Researcher: What is the target, and where is the site?

Modeller: It is bS20c, a protein of the small ribosomal subunit. The site is mostly helical, with some loop residues alongside. Nothing here is measured: structures and binding effects all come from a model.

Researcher: The target sequence is: MANTKSALKSIKKSTRNYIRNRSNKSAVRTIYKRCVNSIAEYTDDTASKVQHQLNFTYSKLDKAVKQGIYHKNKAARKKAQLARLLKLKLNN

The starting nanobody is: EVKLVESGGGLVQPGGSLRLSCAASGSISKMILMGWYRQTPGKQRDLVADIISGFASFYGDSVKGRFTISRDNTKNTVYLQMNSLKPEDTAVYYCYGKQNPGRQYWGQGTQVTVSS

Here is the predicted structure of the unmutated complex.
């Protein structure tokens, strides 16, 4: 009778996956927000930091697609939004 | 400081191709946005294309699909590949770059003439 042990393993796996996915989704939203704020506060002194934050955020959006948290179209829209914000800030 | 020098302009027949180059002196890591505007006499400069290296390229509606912007950070150079050229593409093409909000640089311009 492996049914009860197999059911318990399945529940534990589902719970672990749910918590991991919720945490990853929250982290991606936080990283995106941080990047938006960094672009809004872009100055001569912060240019290098903003570029690093933008690179980091793009990488995390790509990872979110690989992890199944975002569809590729959503990640592409978020990247395009960040790029438009940066261009607007650079042009004032 | 940063200087921008354009090259590659000239006379070409309709349907032809040209490749413009813009070399930036100084640290290219500070030039986050680079690109091209064009101007005909008596008109304002119009965006042709620009690029935020590693992130996105932007195109004016009239050149989308025909022109391609690219950037080579190892040579501090941005390129504009212009295919399927039309007489209305005739203009002075200016390279530009932005380090940060409020600081931008312009090249001297290169003439592109598309005529039979």
């Amino acid at each position: 009778m492996a049914n009860t042990k197999s059911a318990l393993k399945s529940i534990k796996k589902s719970t672990r996956n749910y918590i991991r996915n919720r945490s990853n989704k929250s982290a991606v939203r936080t990283i995106y927000k941080r990047c938006v704020n960094s672009i809004a506060e872009y100055t001569d002194d912060t240019a290098s930091k903003v570029q690093h934050q933008l690179n980091f955020t793009y990488s995390k959006l790509d990872k979110a697609v690989k992890q199944g948290i975002y569809h590729k179209n959503k990640a592409a829209r978020k990247k395009a939004q960040l790029a438009r914000l940066l261009k607007l800030k650079l042009n004032n | 400081e940063v200087k921008l020098v354009e090259s590659g302009g000239g006379l070409v027949q309709p349907g032809g191709s040209l490749r413009l180059s813009c070399a930036a002196s100084g640290s290219i890591s500070k030039m986050i946005l680079m690109g091209w505007y064009r101007q005909t006499p008596g008109k304002q400069r119009d965006l042709v294309a620009d690029i935020i290296s590693g992130f996105a390229s932007f195109y004016g509606d009239s050149v989308k699909g025909r022109f391609t912007i690219s950037r080579d950070n190892t040579k501090n150079t941005v390129y504009l590949q212009m295919n399927s050229l039309k007489p209305e593409d005739t203009a002075v093409y200016y390279c530009y770059g932005k380090q940060n909000p409020g600081r931008q640089y312009w090249g001297q311009g290169t003439q592109v003439t598309v005529s039979s």

Numbering runs sequentially along each chain. What happens with leucine 33 to isoleucine, in the binder's CDR1?

Modeller: Predicted affinity is far lower. Leu33 rests against target Leu90, and the variant cannot be placed reliably. Moving the branch nearer the backbone may spoil the fit.

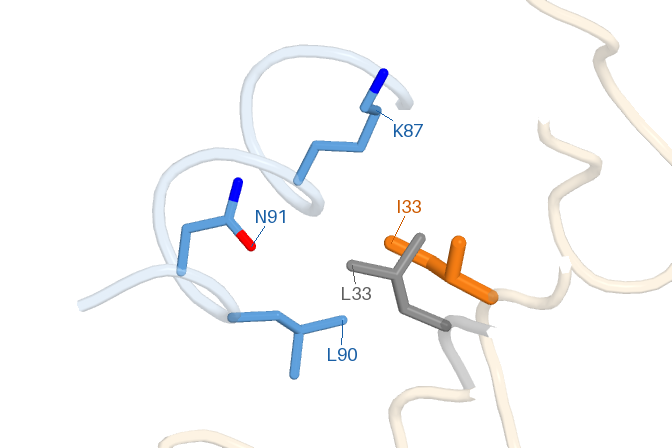
Leucine 33 to isoleucine near target Lys87, Leu90 and Asn91, with the old side chain gray, the new orange and the target blue. Throughout, dashed lines are the polar contacts of just the one model drawn; the text counts only contacts that most of the models share.

Researcher: And phenylalanine 55 to glycine, in CDR2?

Modeller: That is predicted to weaken binding. The ring lies against target Leu54, Asn55 and Tyr58. Glycine has no side chain to cover them, and no dependable pose emerges.

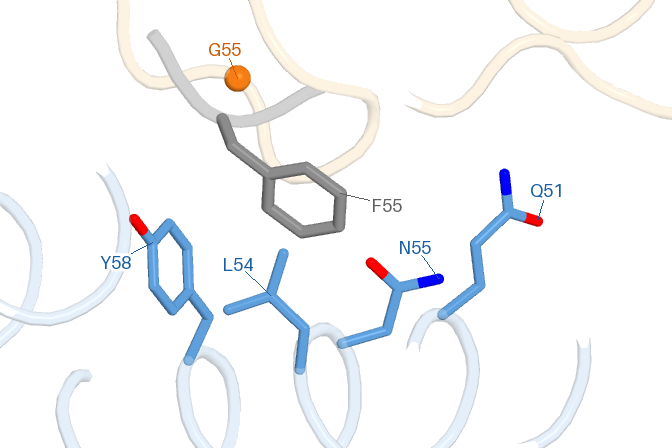
Phenylalanine 55 to glycine near target Leu54, Asn55 and Tyr58.

Researcher: Glycine 102 to arginine, in CDR3?

Modeller: Predicted affinity is about the same. Glycine makes no lasting contact, while arginine forms a salt bridge with target Asp44. Exposure to water may cancel its benefit.

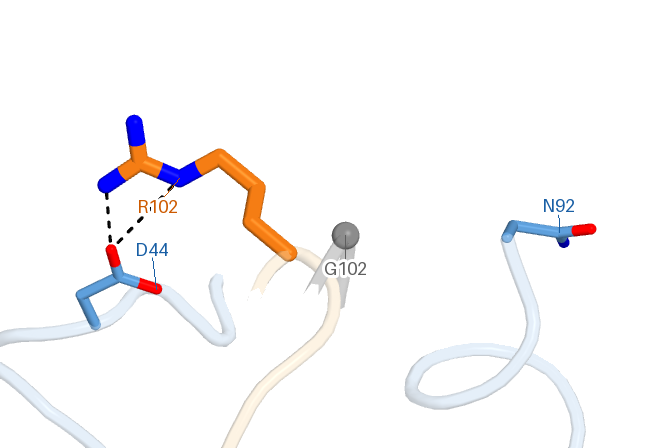
Glycine 102 to arginine near target Asp44 and Asn92.

Researcher: Phenylalanine 55 to valine?

Modeller: The modelled interaction gets weaker. Valine keeps target Leu54 and Tyr58 and trades Asn55 for Ala83, but probably covers less of the helix than the ring does.

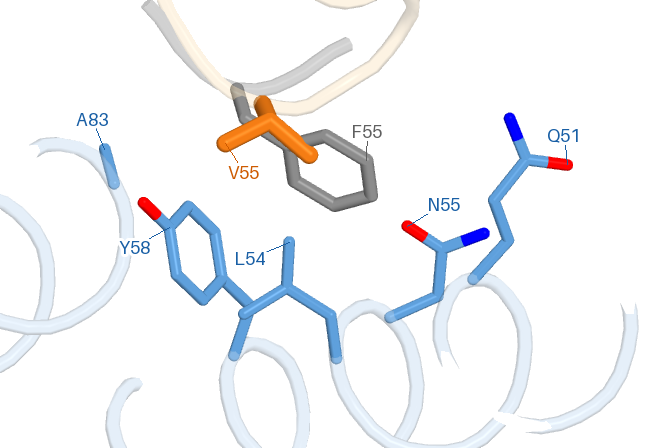
Phenylalanine 55 to valine near target Leu54, Asn55, Tyr58 and Ala83.

Researcher: What about isoleucine 52 to valine, phenylalanine 55 to glycine and asparagine 100 to serine together?

Modeller: Predicted affinity hardly moves. Gly55 only grazes target Tyr58, and Val52 exchanges target Lys87 for Ala83. Ser100 adds a hydrogen bond to target Asp44 and touches Tyr42, while binder Ile32 and Leu33 gain contacts. These gains may offset the missing ring. The working design is still the original.

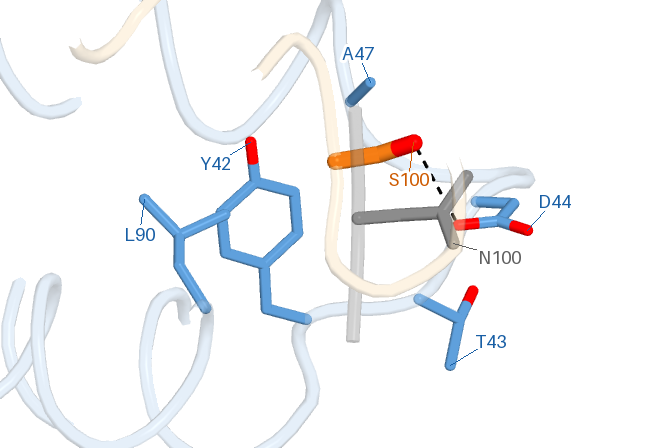
Asparagine 100 to serine near target Tyr42 and Asp44.

Researcher: Isoleucine 32 to leucine, phenylalanine 58 to tyrosine and lysine 98 to phenylalanine?

Modeller: The modelled interaction gets much weaker, with no trustworthy pose. In the working design, Ile32 meets target Gln51, Leu86 and Leu90, and Phe58 meets target Ala83, Arg84 and Lys87. Lys98 hydrogen-bonds to the backbone of target Leu90, which a phenyl ring cannot do, but the blame cannot be assigned.

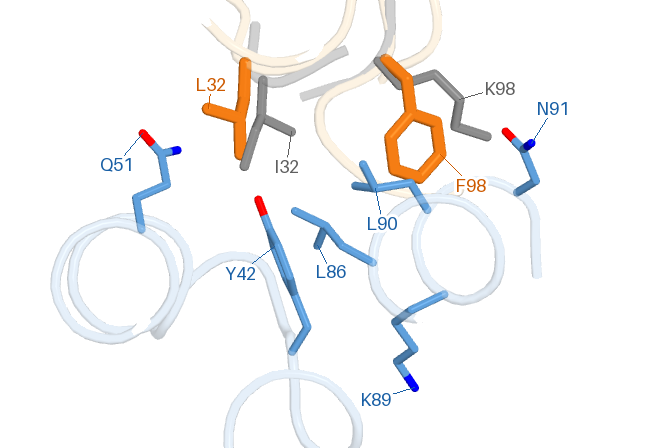
Isoleucine 32 to leucine and lysine 98 to phenylalanine, overlaid on the earlier pose near target Gln51, Leu86 and Leu90.

Researcher: Aspartate 50 to glutamine, asparagine 100 to lysine and glycine 102 to threonine?

Modeller: These are predicted to weaken binding greatly, and the placement becomes uncertain. Asp50, in CDR2, forms a salt bridge with target Lys87 that neutral glutamine cannot make. The other mutations, near target Asp44, could also contribute.

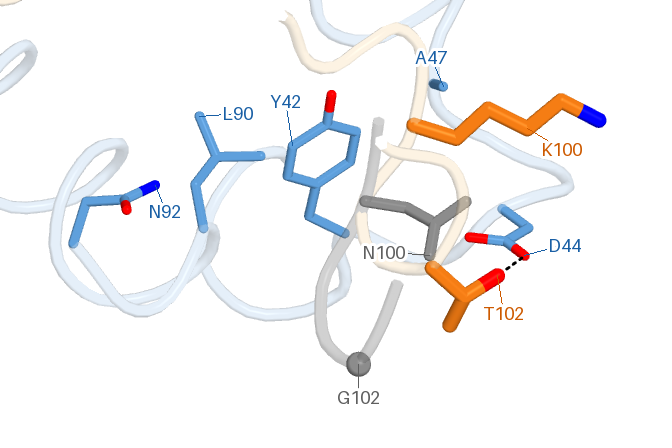
Asparagine 100 to lysine and glycine 102 to threonine near target Tyr42 and Asp44.

Researcher: Aspartate 50 to tyrosine alone?

Modeller: Predicted affinity is much lower, and the model finds no convincing arrangement. Tyrosine removes the charge paired with target Lys87 and adds bulk; either could matter.

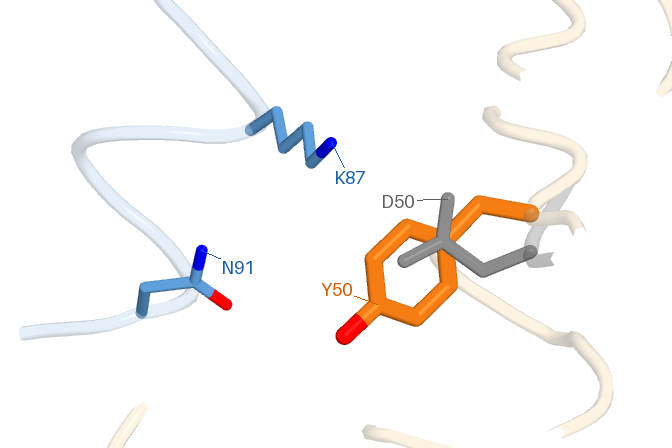
Aspartate 50 to tyrosine near target Lys87 and Asn91.

Researcher: Isoleucine 32 to valine, glycine 54 to alanine and phenylalanine 55 to leucine?

Modeller: The modelled interaction is essentially unchanged. Val32 keeps isoleucine's partners and adds target Tyr42, and Leu55 touches the same residues as the ring. Ala54 loses only a faint contact with target Tyr58. The hydrophobic packing seems preserved.

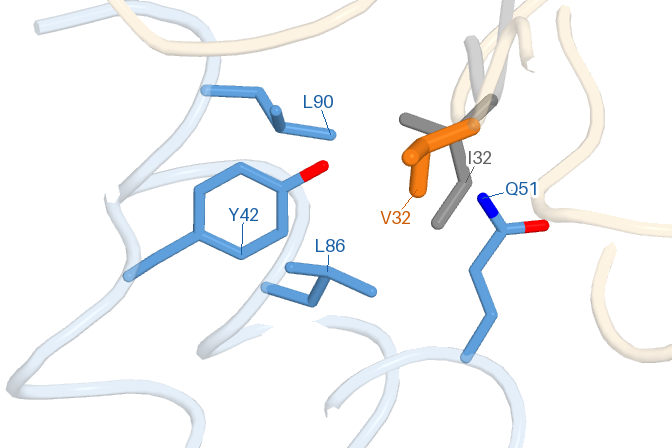
Isoleucine 32 to valine near target Tyr42, Gln51, Leu86 and Leu90.

Researcher: Isoleucine 32 to phenylalanine, aspartate 50 to glycine and isoleucine 52 to phenylalanine?

Modeller: Predicted affinity is far lower, with no reliable pose. Both isoleucines touch target Leu86, so rings might crowd there, but the salt bridge to target Lys87 also goes.

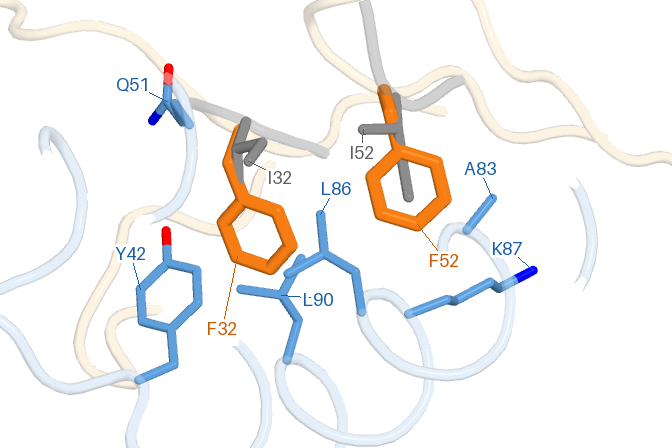
Isoleucines 32 and 52 to phenylalanine, overlaid on the earlier pose near target Leu86, Lys87 and Leu90.

Researcher: Aspartate 50 to glutamate?

Modeller: It is predicted to weaken binding. Glutamate keeps both the packing and the salt bridge with target Lys87, so the contacts don't explain the loss. Its extra length may fit less comfortably.

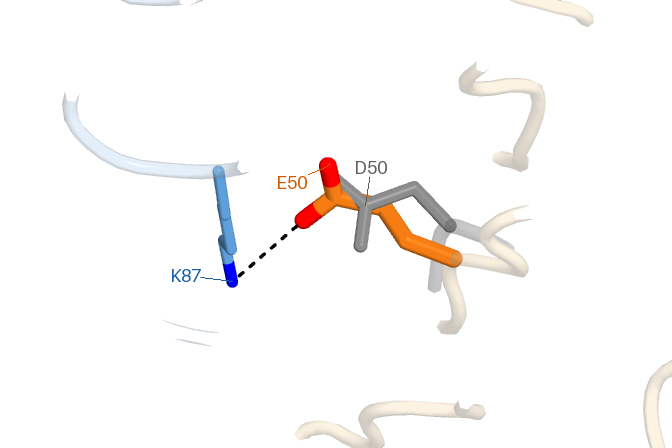
Aspartate 50 to glutamate beside target Lys87.

Researcher: Isoleucine 52 to valine, asparagine 100 to serine and proline 101 to arginine?

Modeller: The modelled interaction gets stronger, and this becomes the working design. Like proline, Arg101 touches target Tyr42 and Leu90. It also reaches target Asn92, hydrogen-bonds to the backbone of Lys89, and uses its own backbone to bond with Tyr42 and Asp44. Unlike proline, it has a backbone NH to donate.

Ser100 stays against target Asp44, and Val52 moves from target Leu86 and Lys87 to Ala83. Binder Ser53 gains hydrogen bonds to target Gln51 and Asn55, while binder Leu33 and Phe55 lose some packing. Arginine is a plausible contributor, but no variant isolates it.

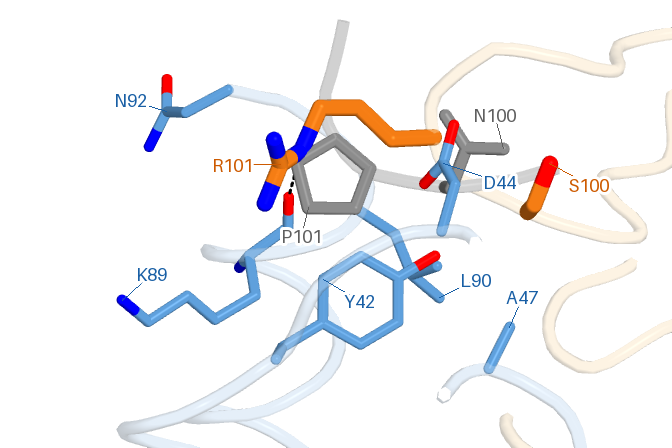
Proline 101 to arginine and asparagine 100 to serine near target Tyr42, Asp44, Lys89 and Asn92.

Researcher: From there, lysine 30 to arginine, aspartate 50 to tyrosine and serine 100 to threonine?

Modeller: Predicted affinity is far lower, and the pose is unresolved. Lys30 only brushes target Gln51, and Ser100 sits against target Asp44. Tyrosine 50 had a similar effect alone, so it could account for this.

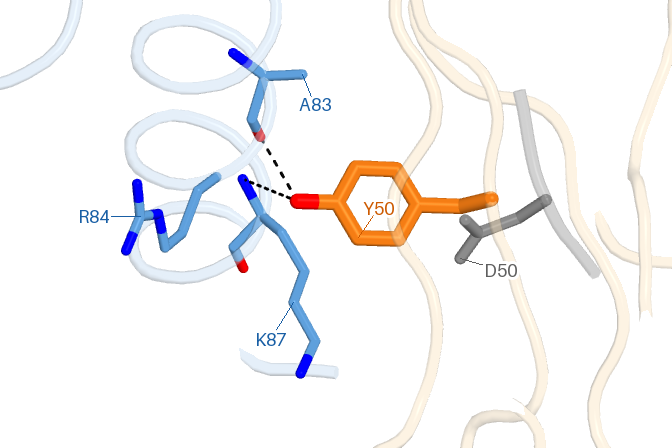
Aspartate 50 to tyrosine near target Ala83, Arg84 and Lys87.

Researcher: Alanine 56 to valine, in CDR2?

Modeller: This is predicted to strengthen binding, so it joins the working design. Alanine skims target Tyr58 and Ala83, and valine holds no consistent contact, leaving the gain unexplained. An effect on loop shape is possible.

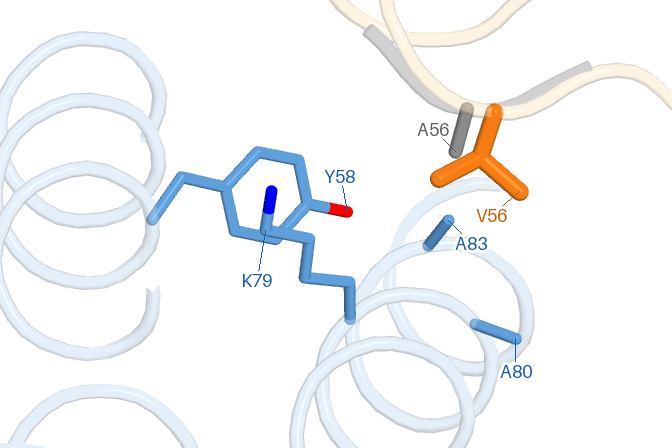
Alanine 56 to valine near target Tyr58 and Ala83.

Researcher: Isoleucine 32 to leucine, leucine 33 to glutamine and glycine 54 to phenylalanine?

Modeller: The modelled interaction gets far weaker, without a credible pose. Ile32 now nestles against target Ala47, Gln51, Leu86 and Leu90, while Leu33 and Gly54 make little or no contact. Reshaped packing, added polarity or added bulk could each be responsible.

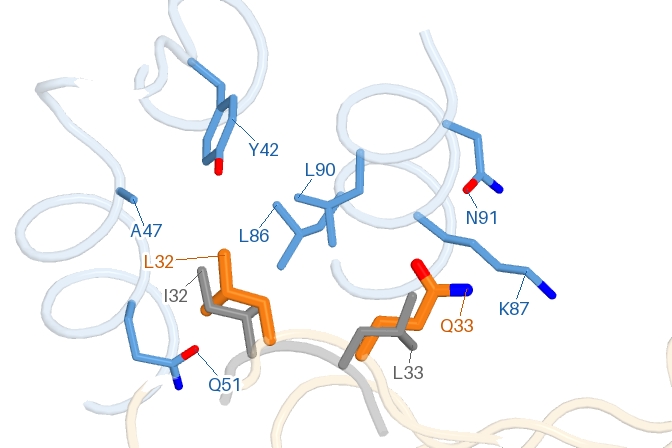
Isoleucine 32 to leucine and leucine 33 to glutamine near target Gln51, Leu86 and Leu90.

Researcher: Aspartate 50 to alanine?

Modeller: Predicted affinity is much lower, and the binder has no settled position. Alanine drops the salt bridge to target Lys87 without adding bulk, suggesting the charge itself matters.

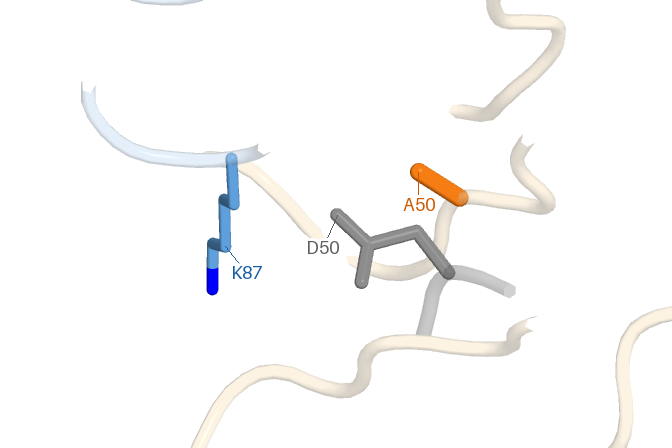
Aspartate 50 to alanine beside target Lys87.

Researcher: Aspartate 50 to threonine?

Modeller: That is predicted to weaken binding sharply, again with an uncertain pose. A hydroxyl apparently cannot replace the carboxylate facing target Lys87.

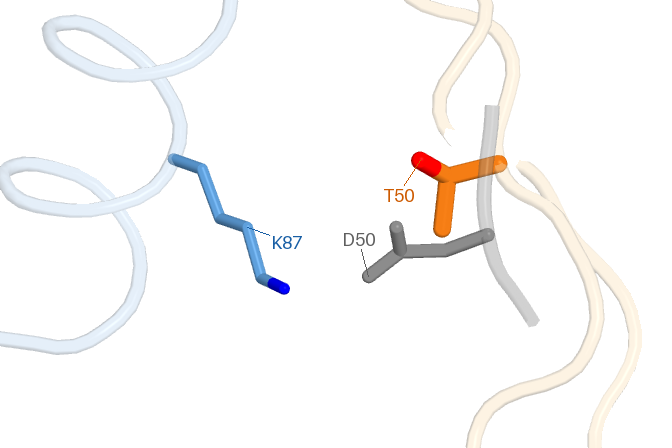
Aspartate 50 to threonine beside target Lys87.

Researcher: Phenylalanine 55 to leucine alone?

Modeller: Predicted affinity stays about level. The ring now rests just on target Tyr58, and leucine does likewise, so aromaticity seems unnecessary. The working design keeps phenylalanine.

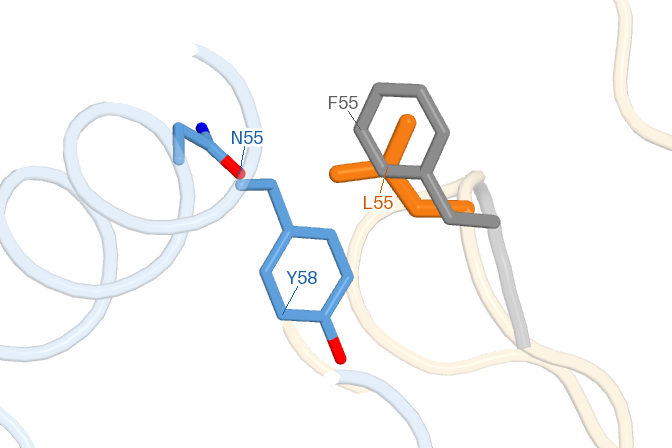
Phenylalanine 55 to leucine near target Asn55 and Tyr58.

Researcher: Aspartate 50 to asparagine?

Modeller: The modelled interaction gets much weaker, and no firm pose remains. Asparagine has nearly aspartate's shape but no charge, which points to the salt bridge with target Lys87.

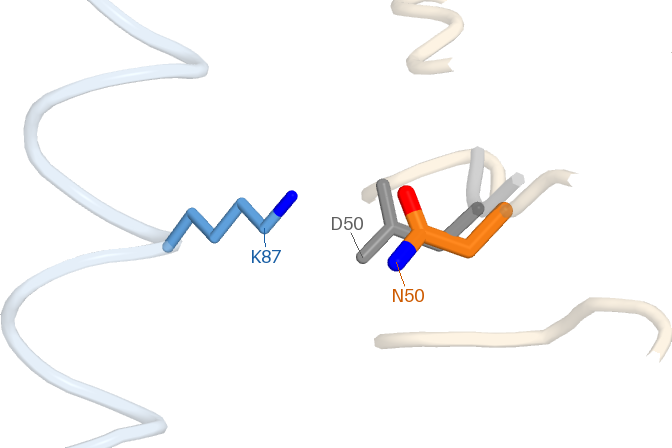
Aspartate 50 to asparagine beside target Lys87.

Researcher: Which design is best overall?

Modeller: The one carrying isoleucine 52 to valine, alanine 56 to valine, asparagine 100 to serine and proline 101 to arginine. Its predicted affinity is far higher than the original's, though confidence in the interface is moderate.

Its sequence is: EVKLVESGGGLVQPGGSLRLSCAASGSISKMILMGWYRQTPGKQRDLVADIVSGFVSFYGDSVKGRFTISRDNTKNTVYLQMNSLKPEDTAVYYCYGKQSRGRQYWGQGTQVTVSS

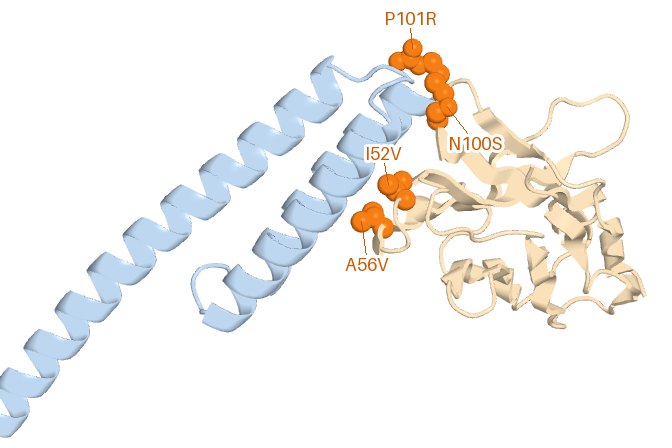
The final complex, with the target pale blue, the binder pale orange and the mutated side chains as orange spheres.

Researcher: What does this target want from a binder?

Modeller: Most clearly, the predictions favor aspartate at binder position 50, paired with target Lys87. They also favor a branched hydrophobic residue, isoleucine or perhaps valine, at 32 against target Leu86 and Leu90, and phenylalanine or leucine at 55 against target Tyr58. In CDR3, the best design has Lys98 bonding to target Leu90 and Asn91, and Ser100 and Arg101 along target Tyr42 and Asp44. Ser100, Arg101 and Val52 are supported only as a set, while Val56 helps for unclear reasons.

The predictions argue against neutral or longer side chains at 50, isoleucine at 33, and shrinking 55 to valine or glycine without compensating changes.